The target is a macro domain-containing protein.

Target sequence: MSAKRDIFVFGSNLAGRHGGGAARFALDNHGAVYGQGIGLQGNSYGIPTKDFYIETLPLDIIEDHVCSFKAFARQHDELTFYVTPIGCGLAGYKRPQIRPMFADMPSNCRFAETWDEAD

Starting nanobody binder, numbered sequentially along its chain: EVQLVESGGGVVQPGGSLRLSCAASGFSISDFVMYWYRQAAGIERELIAAITNSGYADYVDSVKGRFTISRDNSENTMYLQMNSLRAEDTGLYYCATALSPRGSSAKNYWGQGTLVTVSS

The predicted pose of the binder on its target:
């Protein structure tokens, strides 16, 4: 995008095996990089919700990664981040368990419409 | 500004050990997930270890049990202890975090890398 980049924020695994769910969508459509499990990649950002073995991370560990994402977003006000309900697909958490982690997210972050879907 | 400087690489025989350091400046690592990547010739850069701000560490299978990531927030430094090194561990090792220089286009911060050569 010529004026401002929109960044698709998705739940990833640490191995960067973007094989399903939002991670596969990011790989196919937003320039996610196979083998990169964390951070900015193309027009997407990976927040790990699963470990290197594709096992679901505990909520407090996911929250550590969300904190790192929010710190990144605060330093990149030239980007707009569309945050999906990470951890609520293949990782198996429910939206009310994850949504509070994004409290006080920077003004350049927005919740994607997929948050309106049922668990 | 923000810098990550890797050190501790070198030439070592199979079965040997090395300790890599990642000295950070311009920010405090205490609030960030820090990670190690490696890049072997002809292969894309691969995330091999991550350590969260709370100290949770995870590893790719090929290094698990042999490598230990750690952090010392008071020294603003992250470490990678590499034991039982194998020829396939040869490569350039980078530390990284999800921060960009002020005013730059978004990308993860990368160090310059430190070379590890495991040769018989």
């Amino acid at each position: 995008m010529s004026a401002k980049r929109d960044i698709f924020v998705f739940g990833s695994n640490l191995a960067g095996r973007h094989g399903g769910g939002a991670a596969r969508f990011a790989l196919d459509n937003h320039g996610a990089v196979y083998g990169q499990g964390i951070g900015l990649q193309g027009n997407s950002y990976g927040i790990p919700t699963k470990d290197f073995y594709i096992e679901t991370l505990p909520l407090d560990i996911i929250e550590d990664h969300v904190c790192s994402f929010k710190a990144f977003a605060r330093q990149h006000d030239e980007l707009t981040f569309y945050v999906t309900p990470i951890g609520c697909g293949l990782a198996g958490y429910k939206r009310p368990q994850i949504r509070p982690m994004f409290a006080d997210m920077p003004s350049n972050c927005r919740f994607a419409e997929t948050w309106d879907e049922a668990d | 500004e923000v810098q990550l400087v890797e050190s501790g690489g070198g030439v070592v025989q199979p079965g040997g050990s090395l300790r890599l350091s990642c000295a950070a400046s311009g920010f405090s690592i205490s609030d960030f997930v820090m990670y190690w990547y490696r890049q072997a010739a002809g292969i894309e850069r691969e995330l091999i270890a991550a350590i969260t701000n709370s100290g949770y560490a995870d590893y790719v299978d090929s290094v698990k049990g042999r490598f230990t990531i750690s952090r010392d927030n008071s020294e603003n430094t992250m470490y990678l202890q590499m034991n039982s090194l194998r020829a396939e561990d040869t490569g350039l090792y980078y530390c990284a975090t999800a921060l960009s220089p002020r005013g730059s286009s978004a990308k993860n911060y990368w160090g310059q890398g430190t070379l590890v050569t495991v040769s018989s």

All structures here are model-generated, and the effects on binding are predicted from them rather than measured.

## Candidate 1: positions 52, 53 and 100

The starting binder, the first incumbent, receives three mutations: T to Q at position 52, N to Y at position 53 and S to Y at position 100. In CDR2, T52 hydrogen-bonds to target D64 and N53 grazes it, while S100 in CDR3 hydrogen-bonds to target H76.

The candidate comes out far behind in the prediction, with no reliable binding geometry. Larger side chains may disrupt these close contacts, but no single mutation can be blamed.

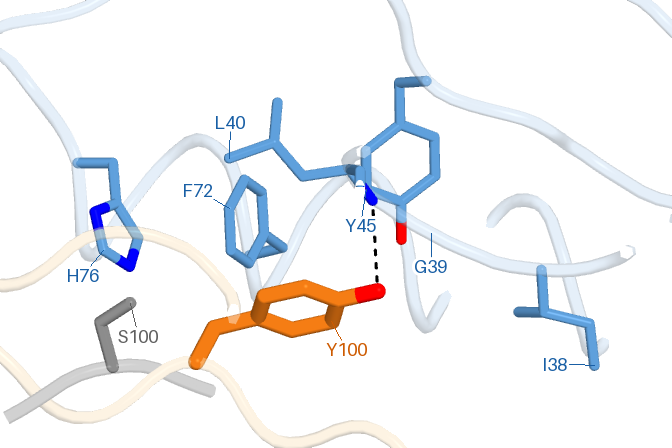
S to Y at position 100 near target L40, F72 and H76, with the old side chain gray, the new one orange and target residues blue. Each close-up shows one of several predicted models, with close polar atoms joined by dashes; a bond that most other predictions lack is treated as absent in the text.

## Candidate 2: position 53

The mutation N to D at position 53 alters a CDR2 residue that lightly touches target D64.

The modelled interface deteriorates, and the binder's placement becomes uncertain. Since the side chain hardly changes size, the likely cause is repulsion between its new negative charge and target D64.

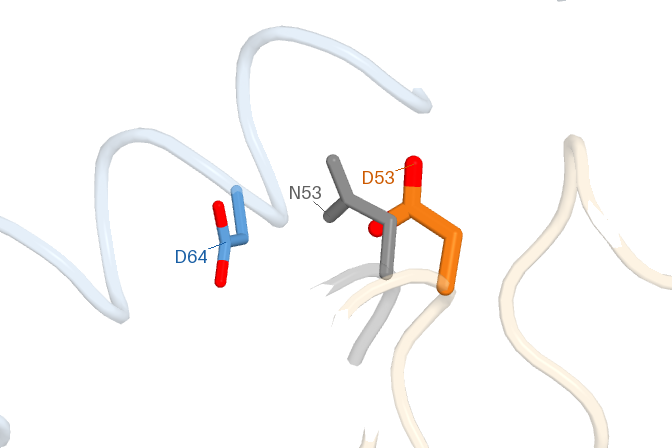
N to D at position 53, beside target D64.

## Candidate 3: position 59

Here the mutation is Y to V at position 59, where the CDR2 tyrosine only brushes target F52 and Y53.

This candidate falls behind in the prediction and yields no trustworthy pose. Such marginal contacts do not explain the loss, although the tyrosine may help support the binder's own structure.

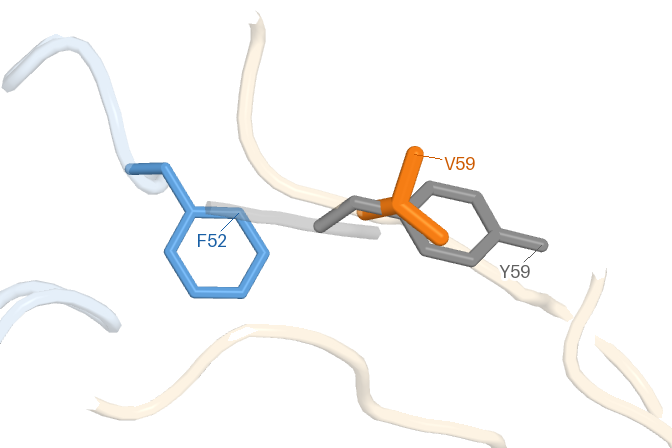
Y to V at position 59, with target F52.

## Candidate 4: position 54

Binder S54 in CDR2 hydrogen-bonds to target D64. The mutation is S to E at position 54.

The result is a poorer modelled interface, whose contacts cannot be assigned with confidence. Glutamate probably replaces a hydrogen-bond donor with a charge that the target's aspartate repels.

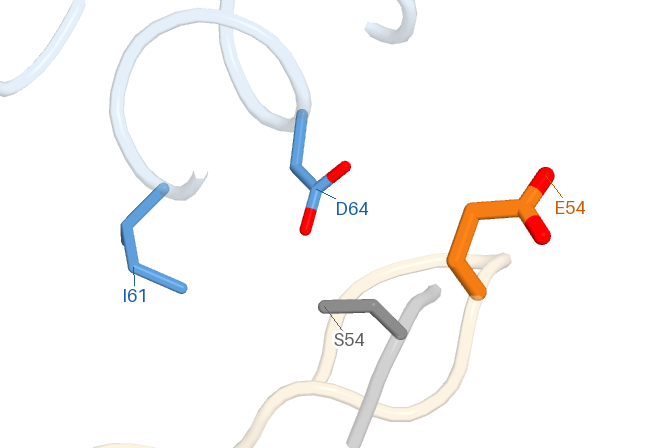
S to E at position 54, near target I61 and D64.

## Candidate 5: position 54

The same serine, hydrogen-bonded to target D64, now undergoes S to K at position 54.

The candidate draws roughly level in the prediction, so the incumbent stays. Binder K54 lies against target D64 in a salt bridge, and binder D61 gains a backbone hydrogen bond to target Y53. The charge suits the site, but the cost of ordering and desolvating a lysine may cancel any advantage over serine.

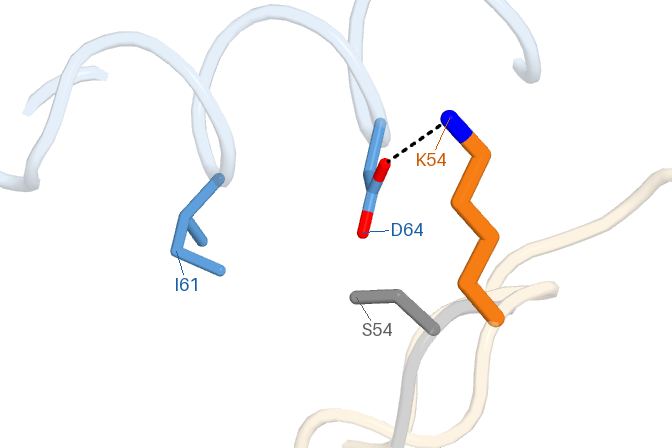
S to K at position 54, near target I61 and D64.

## Candidate 6: position 98

In CDR3, A98 rests against target F72. The mutation A to M at position 98 lengthens this nonpolar side chain.

Methionine comes out behind in the prediction, and no dependable complex emerges. The space beside the target's ring may be too tight for it, however compatible the chemistry.

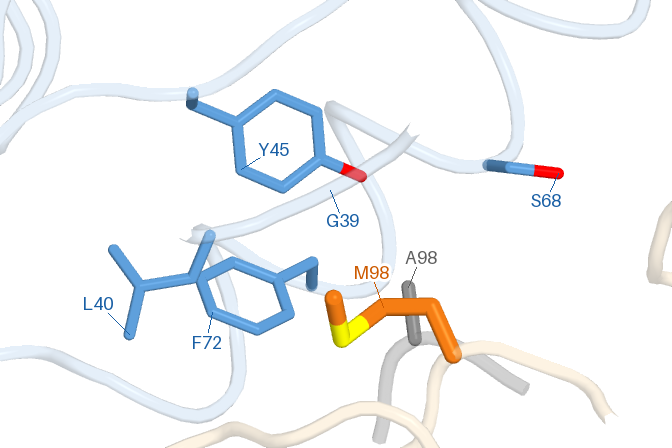
A to M at position 98, among target L40, Y45, S68 and F72.

## Candidate 7: position 33

The mutation V to W at position 33 replaces a CDR1 residue that sits against target H65 and S68.

The modelled interface deteriorates sharply, leaving the binder without a convincing placement. The broad, rigid indole ring probably cannot fit against this target helix.

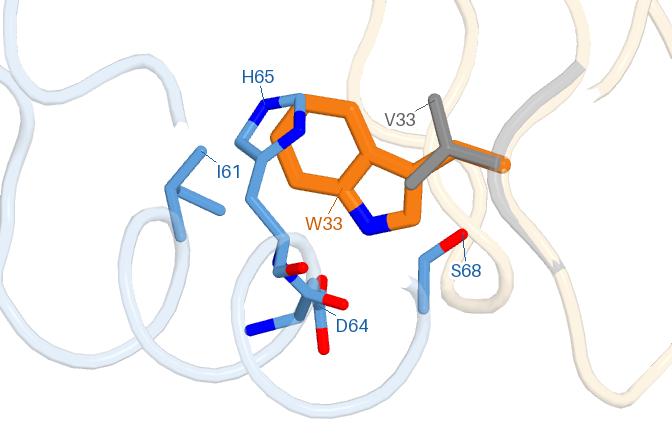
V to W at position 33, with the variant laid onto the incumbent's pose near target D64, H65 and S68.

## Candidate 8: position 106

Binder A106 in CDR3 contacts target H76. The mutation A to G at position 106 removes its methyl group.

The candidate comes out ahead in the prediction and becomes the incumbent, carrying G106 forward. The glycine only skims target L40 and Q41, while binder R102 gains a hydrogen bond to the backbone of target Q75. Less bulk or greater backbone freedom may let the whole loop settle more favorably.

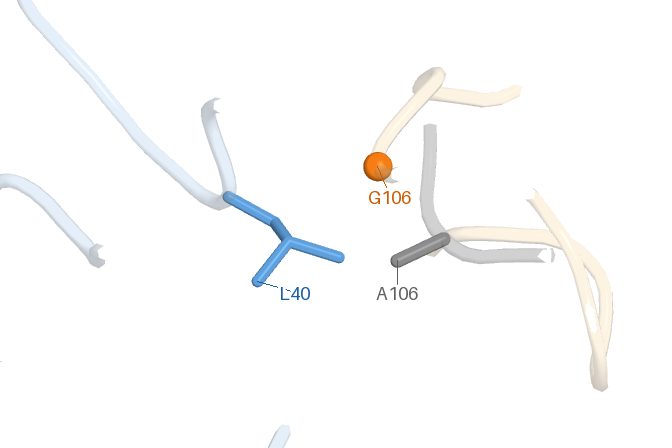
A to G at position 106 near target L40, with the old binder laid onto the new pose.

## Candidate 9: position 105

The mutation S to Y at position 105 affects a CDR3 serine in faint contact with target G42.

The prediction puts this candidate behind. The tyrosine packs against target R5, L40 and L79, but binder R102 and S104 lose their hydrogen bonds to target Q75 and R5, respectively, and binder V33 no longer packs against target S68. Accommodating the ring seems to cost more elsewhere than it gains locally.

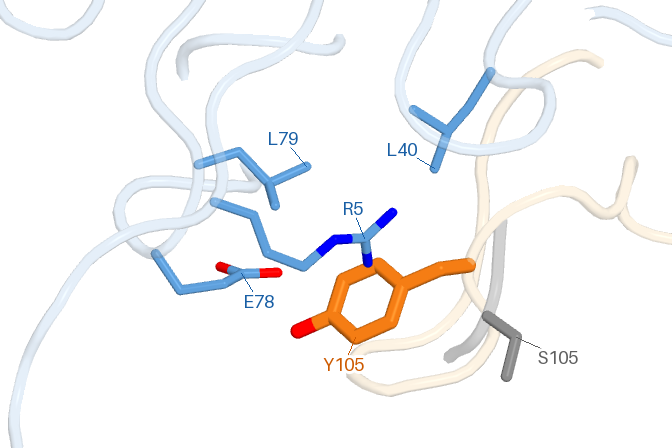
S to Y at position 105, among target R5, L40, E78 and L79.

## Candidate 10: position 31

In CDR1, D31 lies just within reach of target C67, S68 and A71. The mutation is D to G at position 31.

A large deterioration of the modelled interface follows, with no well-defined pose. The light contacts offer little explanation, but glycine may make this loop too flexible to hold its shape.

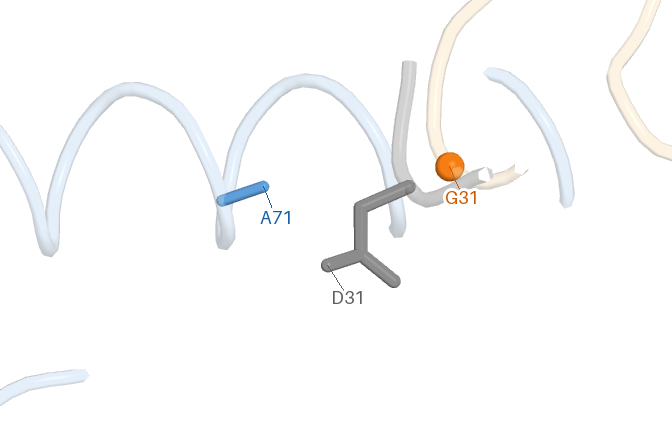
D to G at position 31, beside target A71.

## Candidate 11: position 106

The mutation G to L at position 106 adds a side chain where the incumbent skims target L40 and Q41.

Leucine leaves the candidate far behind in the prediction, and its placement is unresolved. Given that even alanine trails glycine here, crowding is a plausible cause.

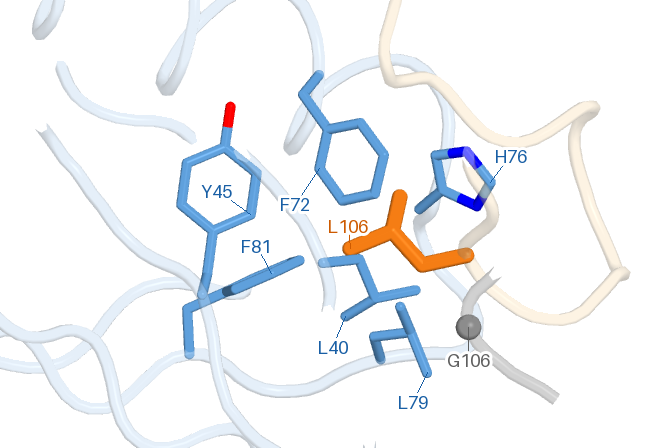
G to L at position 106, with the variant laid onto the incumbent's pose near target L40, F72, H76 and L79.

## Candidate 12: positions 59, 100 and 108

This candidate combines Y to P at position 59, S to K at position 100 and N to P at position 108. Binder S100 lies against target F72 and makes a backbone hydrogen bond to target H76. Binder Y59 brushes target F52 and Y53, and N108 in CDR3 grazes target Q36, I38 and L40.

The modelled interface deteriorates greatly, and no credible arrangement is found. The prolines could distort the backbone or the lysine could crowd the target, but these effects cannot be separated.

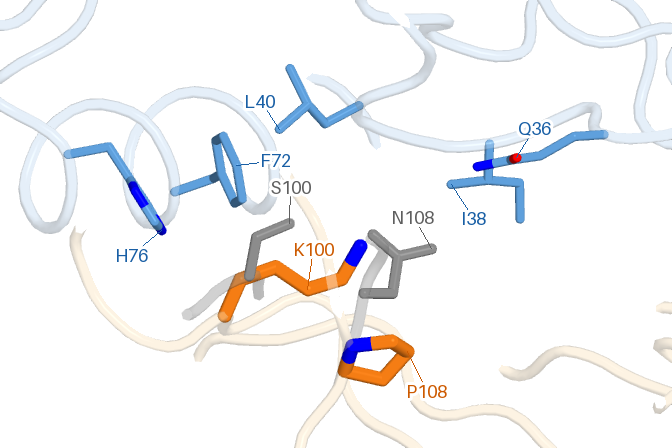
S to K at position 100 and N to P at position 108, with target Q36, I38, L40, F72 and H76.

## Candidate 13: positions 32, 53 and 58

The mutations are F to N at position 32, N to V at position 53 and D to V at position 58. Binder F32 contacts target A71 and F72, and binder N53 grazes target D64 and C67. Binder D58 rests on target L14 and F52, near the like charge of target D51.

Together they come out far behind in the prediction, without a reliable pose. Lost aromatic packing may outweigh any relief of charge repulsion, though none of these mutations is tested alone.

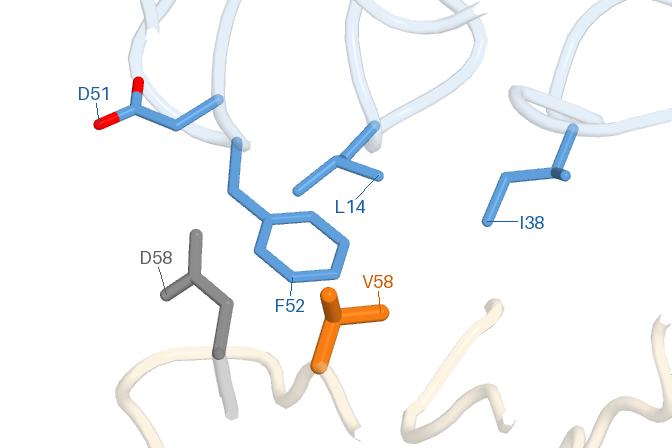
D to V at position 58, near target L14, D51 and F52.

## Candidate 14: position 106

With G to I at position 106, a beta-branched residue replaces the glycine that lightly touches target L40 and Q41.

The modelled interface is much poorer, and its geometry is uncertain. Alanine, leucine and isoleucine all trail glycine, suggesting either very little room or a backbone conformation that side chains strain.

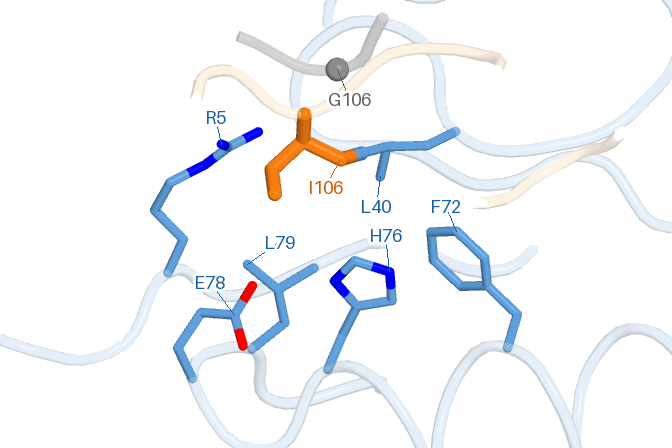
G to I at position 106, among target L40, F72, H76 and L79.

## Candidate 15: position 35

Binder Y35 in CDR1 leans on target I38. The mutation Y to F at position 35 removes the hydroxyl and keeps the ring.

The modelled interface improves, making this candidate, with F35 and G106, the incumbent. The ring still meets target I38. Binder D31 gains a backbone hydrogen bond to target S68, while binder V33 loses its packing against that serine. A fully nonpolar side chain may suit the isoleucine better and let CDR1 shift.

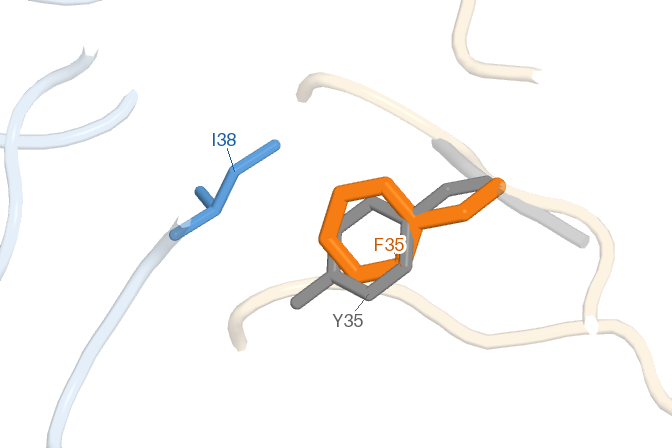
Y to F at position 35, beside target I38.

## Candidate 16: positions 31, 33 and 35

CDR1 receives D to Q at position 31, V to Q at position 33 and F to M at position 35. Binder D31 and V33 make backbone hydrogen bonds to target S68, the valine also contacts target H65, and binder F35 meets target I38.

The candidate comes out far ahead in the prediction, and all three mutations join G106 in the new incumbent. Binder Q31 keeps the backbone bond and adds packing against target A71. Binder Q33 lies against target I38 and H65 and hydrogen-bonds to the histidine, while binder M35 retains the contact with target I38. In CDR3, A98 now reaches target I38, and S105 forms a backbone-to-backbone hydrogen bond with target G42. Flexible side chains may allow both loops to fit more closely, but this comparison supports only the combination.

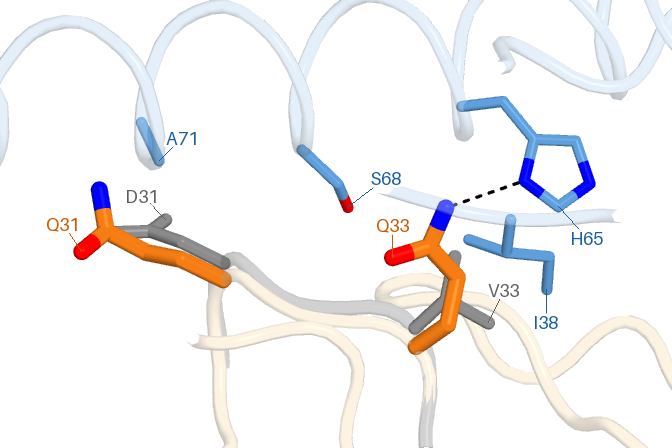
V to Q at position 33 and D to Q at position 31, with target I38, H65, S68 and A71.

## Candidate 17: position 102

In CDR3, R102 hydrogen-bonds to the backbone of target Q75 and forms salt bridges with target D77 and E78. The mutation is R to P at position 102.

The modelled interface deteriorates. Proline makes no persistent target contact, and binder A98, S104 and S105 lose their respective contacts with target I38, R5 and G42. The arginine probably anchors the loop on this acidic patch, although proline's rigidity could also contribute to the loss.

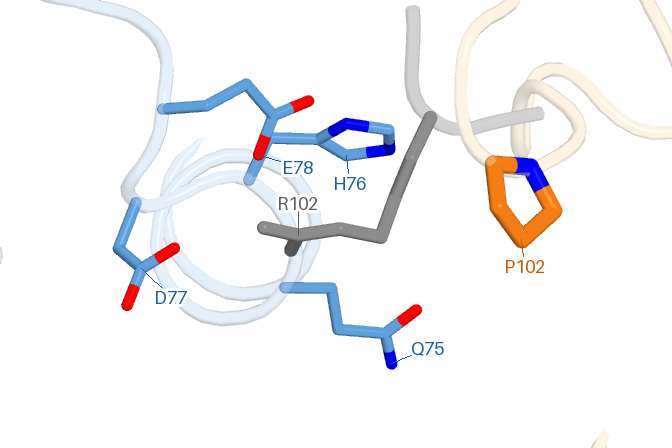
R to P at position 102, near target Q75, H76, D77 and E78.

## Candidate 18: position 33

The mutation Q to V at position 33 restores the starting residue. The incumbent's glutamine contacts target I38 and hydrogen-bonds to target H65.

Valine comes out behind in the prediction. It packs against both residues and makes a backbone hydrogen bond to target S68, but the bond to the histidine disappears, as does the contact between binder A98 and target I38. This isolates a contribution from binder Q33, probably through a slender side chain with a polar tip, which neither valine nor tryptophan offers.

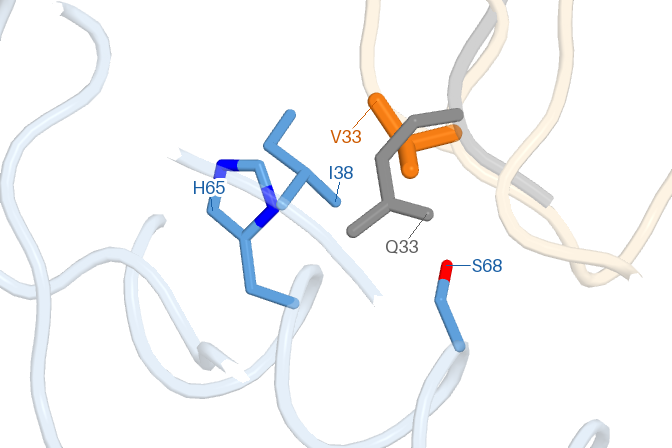
Q to V at position 33, with target I38, H65 and S68.

## Candidate 19: position 59

The mutation Y to I at position 59 replaces the tyrosine that brushes target F52 and Y53.

The prediction is essentially unchanged, and the incumbent keeps Y59. Isoleucine makes only a glancing contact with target F52. The contacts do not explain why it is tolerated when valine falls behind, and the two are tested in different binder backgrounds.

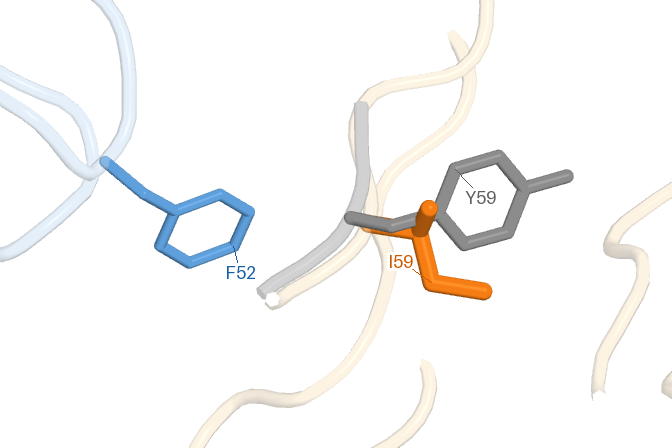
Y to I at position 59, with target F52.

## What the predictions favor

The best design is candidate 16, which comes out far ahead of the start and has a confidently predicted interface. It carries D to Q at position 31, V to Q at position 33, Y to M at position 35 and A to G at position 106.

Final sequence: EVQLVESGGGVVQPGGSLRLSCAASGFSISQFQMMWYRQAAGIERELIAAITNSGYADYVDSVKGRFTISRDNSENTMYLQMNSLRAEDTGLYYCATALSPRGSSGKNYWGQGTLVTVSS

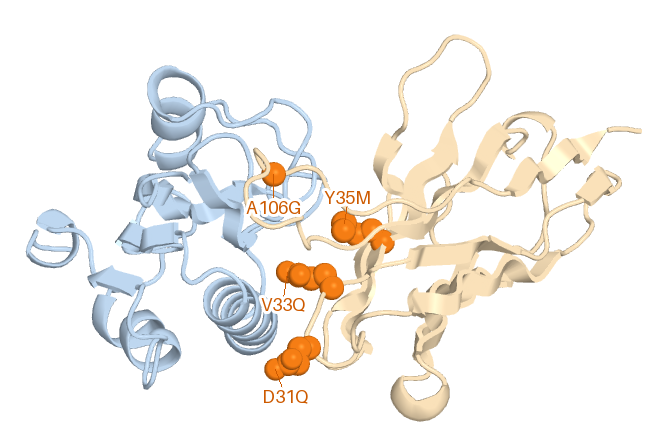
The final complex, with the target pale blue, the binder pale orange and the side chains that differ from the start as orange spheres.

In CDR1, the predictions favor a glutamine at position 33 that can hydrogen-bond to target H65, and a nonpolar side chain at position 35 against target I38. Binder Q31 and F32 cover target A71, though Q31 and M35 are supported only as part of a combination. In CDR2, neutral polar residues at positions 52 to 54 suit target D64, with lysine tolerated at 54. Binder Y56 meets target I61, while binder L47, D58, V60 and D61 cover the target loop bearing F52 and Y53. In CDR3, the favored pattern is alanine at 98, glycine at 106 and an arginine at 102 facing target D77 and E78, with serines at 100, 104 and 105 making backbone hydrogen bonds.

The predictions argue against acidic residues at binder positions 53 and 54, glycine at 31, proline at 102, tryptophan at 33, and added bulk at 98, 105 or 106.